Side-chain swaps in a minibinder against ribonuclease VapC

The target is ribonuclease VapC: MRLYVDSSALIKRVIVEEESAELVDFLDVHYQQGDLLASSSLALVEVSRAVLARVKSPAGAGDLIDGAMSGVDERPMTAEVVSVARRIEPLILRSLDALHLATAVLIDADLVVTYDDRLADACRRNSLAVESPGRN

The starting minibinder is: MRYTLRLYDENGNLLREFRDLKHILVALTLAHLFLKRKDEVFVVEIYDDEGNKVGVLTKDKETGEITKEVFIEVEPI

This is the structural model for those sequences.
């Protein structure tokens, strides 16, 4: 399987919250099965900014960012991704969420892992399976 | 430096192992969260990449109280 993991999920790998144990376990199960984790350069930007907002010193941020992105195939923001994102429904979807969704579609993701309700809804409306481990 | 979590049940059986954690504070916080969120987890050991045990967290079977011992210096994030 190929999993698209957005920034809201990647962040929980290193900024530990109530869902983090279930998320880390979920991603590890898929990794051990030989499944591929993917995301985007947009997610790297979002993760980096979230980590930098939380740390006392930038010197520690690199290890956390590396941890969040560990084992993830980071996909570039291509002209094709942008082209799909411009038109992908629902049209009320925020621009950053549209880019995540477009990347997930273009890499032929079997599953999207996210904690963002707007992205999750958009994925389901586009027939993409969604998981939010530890949320219920 | 990379860290490994080893999760054990109340009888000392190894349940899971998570490798390649890049920060000790992440390892410690996840270890605590596993004990809190997973009923079957009663002990979490933390190892560095040289095989040294750097921490142990334990959940009391009766009270659910979590205690920890950390054998290295840890700086906050």

All structures and outcomes here come from computational prediction, and none has been confirmed by experiment.

1. The binder takes lysine in place of Val26, which rests on target Val14, and glycine in place of Arg37, which pairs with target Glu22 and hydrogen-bonds to the target backbone. In this binder, the swaps sharply reduce predicted binding. No reliable complex emerges. A charge against Val14 and a helix loosened by glycine are both plausible causes.

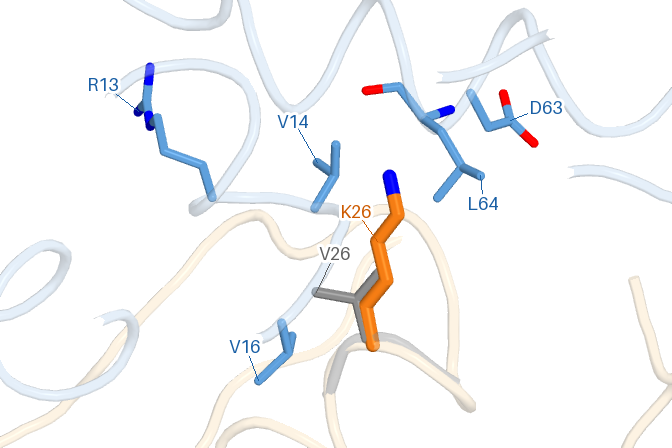
Lysine (orange) in place of binder Val26 (gray), overlaid on the earlier pose near target Val14, Val16 and Leu64 (blue). Only one of the repeated predictions is pictured each time, with dashes for its possible hydrogen bonds; a bond that most other predictions lack is treated as absent in the text.

2. Proline goes in place of Lys22, a loop residue grazing target Asp63, Asp66 and Gly67, and arginine in place of Lys38, which forms a salt bridge with target Asp25. Under these swaps, modelled binding is far better, and this becomes the working design. Pro22 settles against target Val14, Leu64 and Gly67, while Arg38 keeps the bridge and binder His23 eases off Leu64. The new nonpolar packing may explain the gain, though neither swap is tested alone.

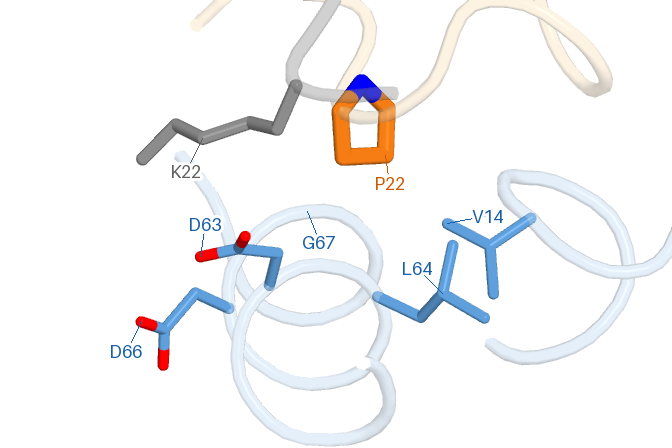
Proline in place of binder Lys22, with target Val14, Leu64 and Gly67.

3. Lysine goes in place of Arg37, which engages target Glu22 and the backbone of target Glu18. Relative to the working design, the swap makes a better predicted binder and is carried forward. Lys37 keeps the positive charge but only brushes Glu18, so the contacts do not explain the gain.

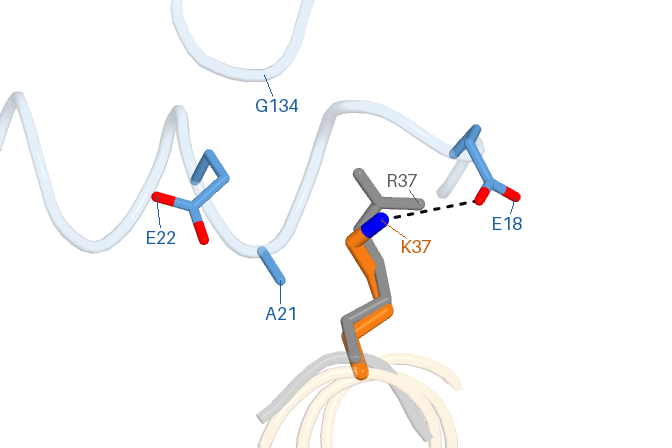
Lysine in place of binder Arg37, with target Glu18 and Glu22.

4. The binder helix takes phenylalanine in place of Leu30 and methionine in place of Leu33, leucines that together cover target Glu18, Ser20, Ala21 and Val24. The pair is predicted to weaken binding greatly. Both new residues reach target Val16, and Phe30 also meets target Arg13, while binder Ile77 loses target Val55. Bulkier or longer side chains may shift how the helix sits.

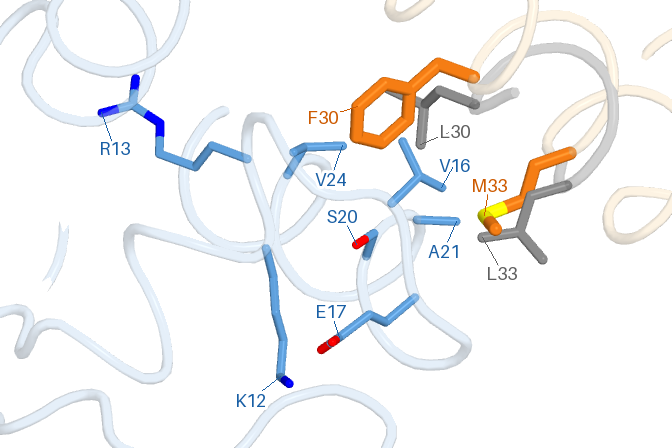
Phenylalanine and methionine in place of binder Leu30 and Leu33, with target Arg13, Val16, Ser20 and Val24.

5. Leucine goes in place of Pro22, which lies against target Val14, Leu64 and Gly67. In this binder, the swap strongly reduces computed binding. Leu22 meets target Asp66 and Gly67 instead, and binder Ile77 loses a backbone hydrogen bond to target Lys56. Nonpolar character alone seems insufficient; proline's compact ring and restricted backbone probably matter.

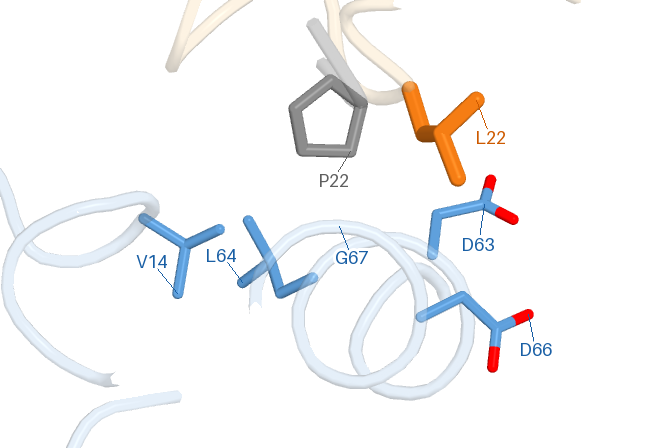
Leucine in place of binder Pro22, with target Val14, Leu64, Asp66 and Gly67.

6. This trial puts tyrosine in place of Arg2, which skims target Asp66, Gly67 and Ser70, and isoleucine in place of Phe34, which covers target Ala21. Under these swaps, predicted binding is much worse. Tyr2 only grazes Ser70, Ile34 scarcely reaches Ala21, and binder Leu30 and Leu33 lose some packing. Poorer seating of the helix is a possible cause, as is the loss of a charge near Asp66.

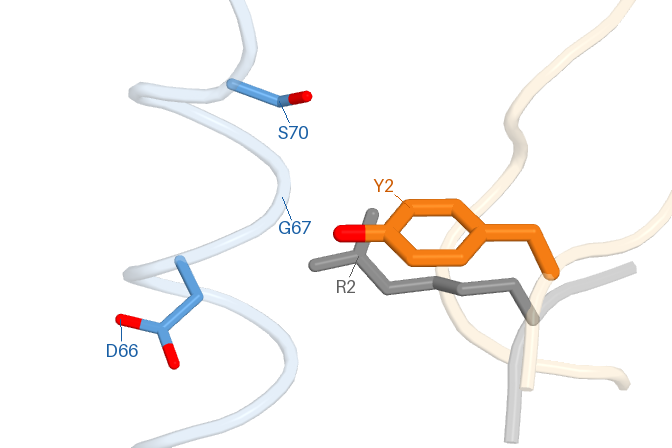
Tyrosine in place of binder Arg2, with target Asp66, Gly67 and Ser70.

7. Tyrosine goes in place of Lys37, which lightly touches target Glu18. Relative to the working design, this makes a far poorer predicted binder. It cannot be placed on the target with confidence, which suggests that a bulky, neutral ring is ill suited to this acidic neighbourhood.

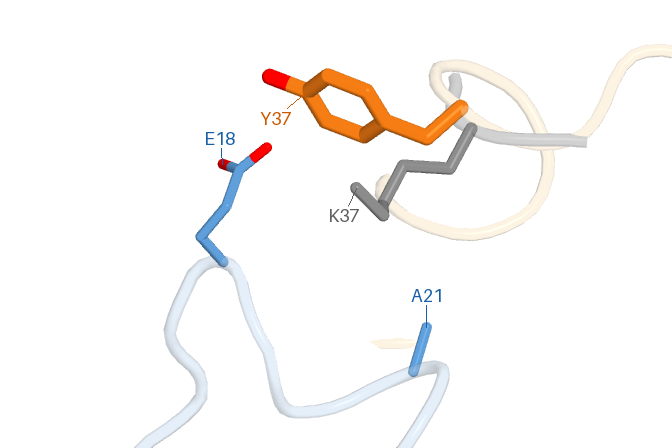
Tyrosine in place of binder Lys37, overlaid on the earlier pose near target Glu18 and Ala21.

8. The binder takes phenylalanine in place of His23, at the edge of target Leu64, and alanine in place of Leu33, which contacts target Glu18, Ser20 and Ala21. The swaps are predicted to weaken binding severely. The bound arrangement becomes uncertain. Alanine may leave a gap under the helix, or phenylalanine may crowd the loop.

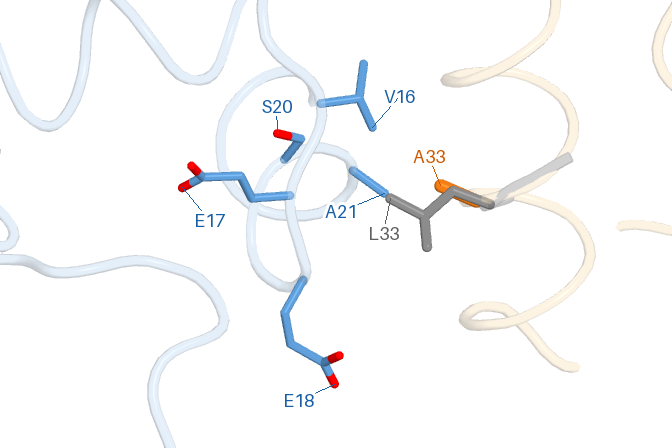
Alanine in place of binder Leu33, with target Glu18, Ser20 and Ala21.

9. Glutamine goes in place of Phe18, a strand residue lying across target Val24, Asp25 and Asp28, and isoleucine in place of Pro22, which meets target Val14, Leu64 and Gly67. In this binder, the pair greatly reduces expected binding. There is no dependable structure to inspect, but losing either the broad aromatic face or the rigid loop residue could be responsible.

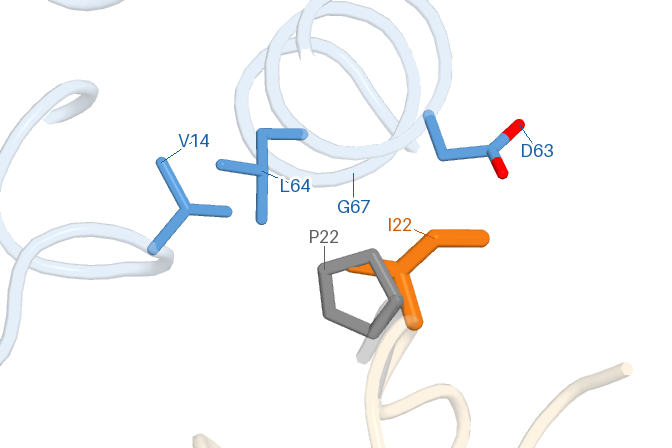
Isoleucine in place of binder Pro22, with target Val14, Leu64 and Gly67.

10. This trial puts asparagine in place of Glu17, barely within reach of target Asp28, and aspartate in place of Ile77, which nestles against target Val55 and Leu64 and bonds to the backbone of target Lys56. Under these swaps, modelled binding is far worse. Asn17 stays peripheral, while Asp77 touches only Lys56, without the hydrogen bond. A carboxylate probably suits this nonpolar patch poorly, although the two effects are not separated.

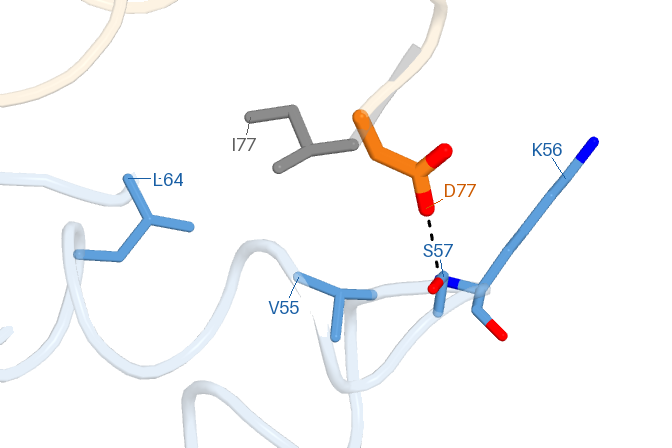
Aspartate in place of binder Ile77, with target Val55, Lys56 and Leu64.

11. The helix takes asparagine in place of Thr29, which touches target Val16, and valine in place of Leu33, which contacts target Glu18, Ser20 and Ala21. Relative to the working design, the result is a better predicted binder, and both swaps are kept. Asn29 retains Val16, Val33 retains Glu18 and Ala21, and binder Lys37 now leans on Glu18. The shorter valine may let the helix settle closer, but either swap could supply the gain.

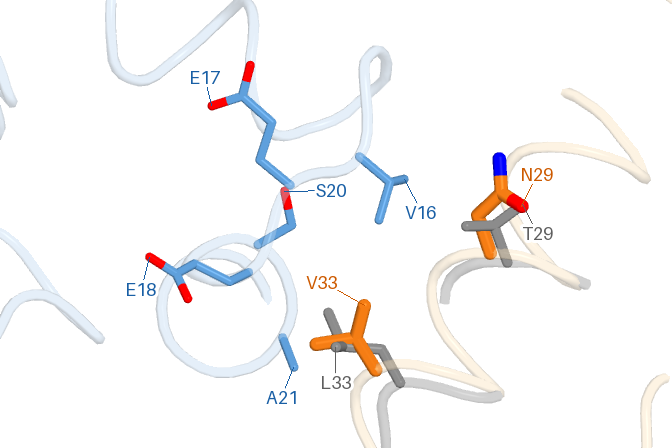
Valine and asparagine in place of binder Leu33 and Thr29, with target Val16, Glu18 and Ala21.

12. Alanine goes in place of Leu30, which sits among target Val16, Ser20 and Val24. This single swap is predicted to weaken binding drastically. No convincing complex remains, probably because a methyl group cannot fill the space that leucine occupies.

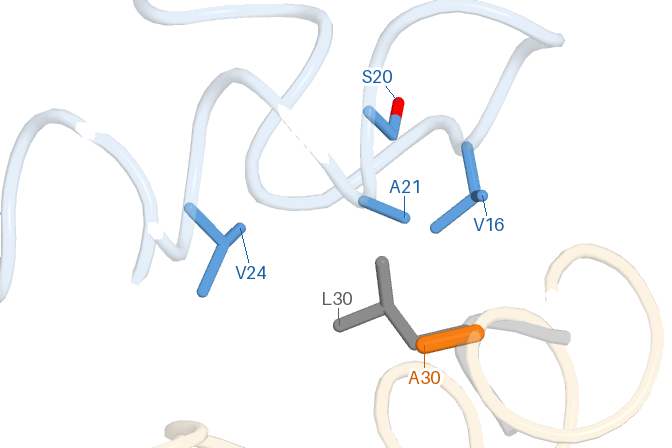
Alanine in place of binder Leu30, with target Val16, Ser20 and Val24.

13. The binder takes methionine in place of Lys37, now salt-bridged to target Glu18, and lysine in place of Arg38, which pairs with target Glu22 and Asp25. In this binder, the swaps steeply reduce predicted binding. Its position on the target is unresolved. Methionine removes a charge, and lysine may span two carboxylates less well than arginine does.

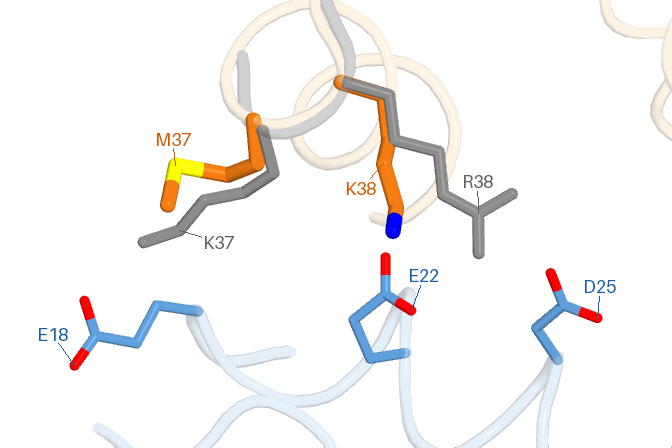
Methionine and lysine in place of binder Lys37 and Arg38, overlaid on the earlier pose near target Glu18, Glu22 and Asp25.

14. Asparagine goes in place of Arg16, which bridges target Asp25 and Asp28, and phenylalanine in place of Leu30, which contacts target Val16, Ser20 and Val24. Under these swaps, computed binding is much worse. Asn16 hardly reaches the aspartates, Phe30 adds target Arg13, and binder Arg38 loses its bridge to target Glu22. Lost charge pairing and excess bulk may both contribute.

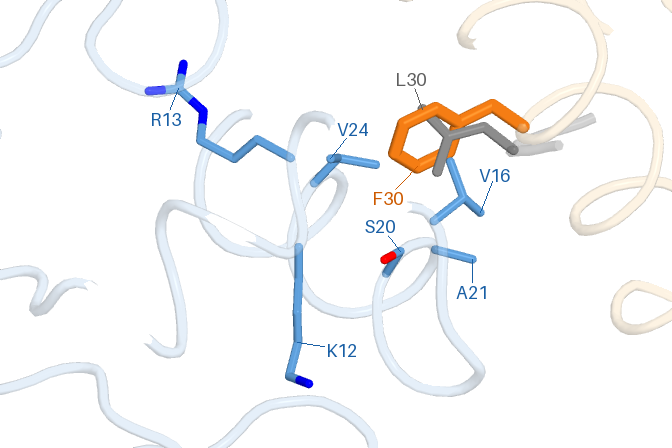
Phenylalanine in place of binder Leu30, with target Arg13, Val16, Ser20 and Val24.

15. This trial puts lysine in place of Pro22, which rests on target Leu64 and Gly67, and asparagine in place of Lys37, the partner of target Glu18. Relative to the working design, the variant is expected to be a far poorer binder. The prediction yields no trustworthy arrangement, perhaps because proline's packing and a salt bridge are removed together.

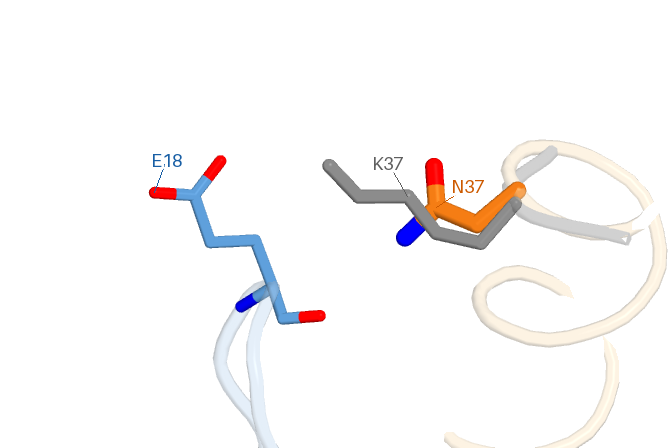
Asparagine in place of binder Lys37, overlaid on the earlier pose near target Glu18.

16. Arginine goes in place of Phe18, which spans target Val24, Asp25 and Asp28, and alanine in place of Phe34, which covers target Ala21. The swaps are predicted to weaken binding substantially, leaving the complex poorly defined. A positive charge near the aspartates apparently cannot make up for removing both aromatic rings.

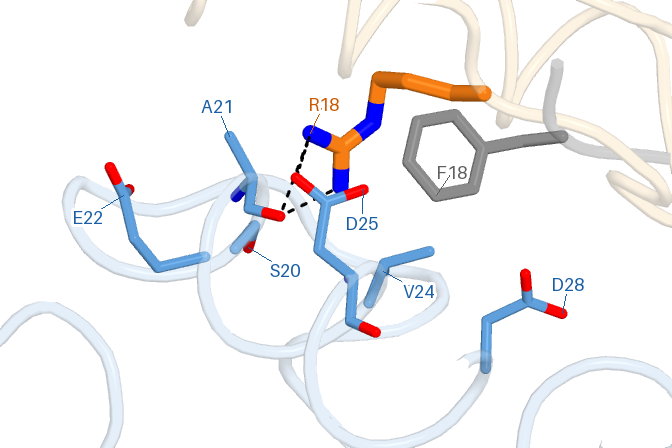
Arginine in place of binder Phe18, with target Val24, Asp25 and Asp28.

17. Arginine goes in place of Lys37, which lies along target Glu18 and pairs with its charge. In this binder, the swap reduces predicted binding, so lysine stays. Arg37 bonds to the backbone of target Glu18 and Gly134 and pairs with target Glu22, while binder Arg38 loses Glu22 and binder Leu30 loses target Val16. The two arginines may compete for one partner.

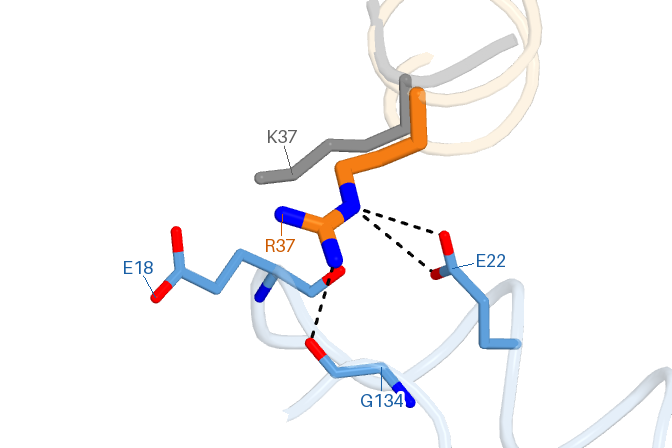
Arginine in place of binder Lys37, with target Glu18, Glu22 and Gly134.

The best design overall is the working design from trial 11, which is predicted to bind far better than the start. It carries Pro22, Asn29, Val33, Lys37 and Arg38: MRYTLRLYDENGNLLREFRDLPHILVALNLAHVFLKKRDEVFVVEIYDDEGNKVGVLTKDKETGEITKEVFIEVEPI

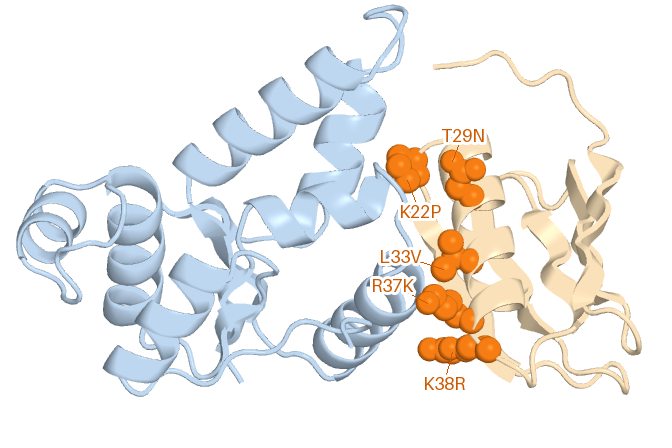
The final complex, with the target pale blue, the binder pale orange and side chains that differ from the start as orange spheres.

Against this target, the predictions favor a closely fitted nonpolar centre. Binder Leu30 fills the space by target Val16, Ser20 and Val24, flanked by binder Val26, Asn29 and Val33 and the rings of Phe18 and Phe34. A compact proline at binder position 22 and a nonpolar Ile77 cover the region around target Leu64. The target's acidic residues are best met by positive side chains on the binder: Lys37 for Glu18, Arg38 for Glu22 and Asp25, and Arg16 for Asp25 and Asp28.

The clearest predicted liabilities, each tested alone, are alanine at binder position 30, leucine at 22, and tyrosine or, less severely, arginine at 37. Paired swaps also argue, with less certainty, against charges at 26 or 77, phenylalanine at 30, alanine at 33, and removing the rings at 18 and 34 or the charge at 16.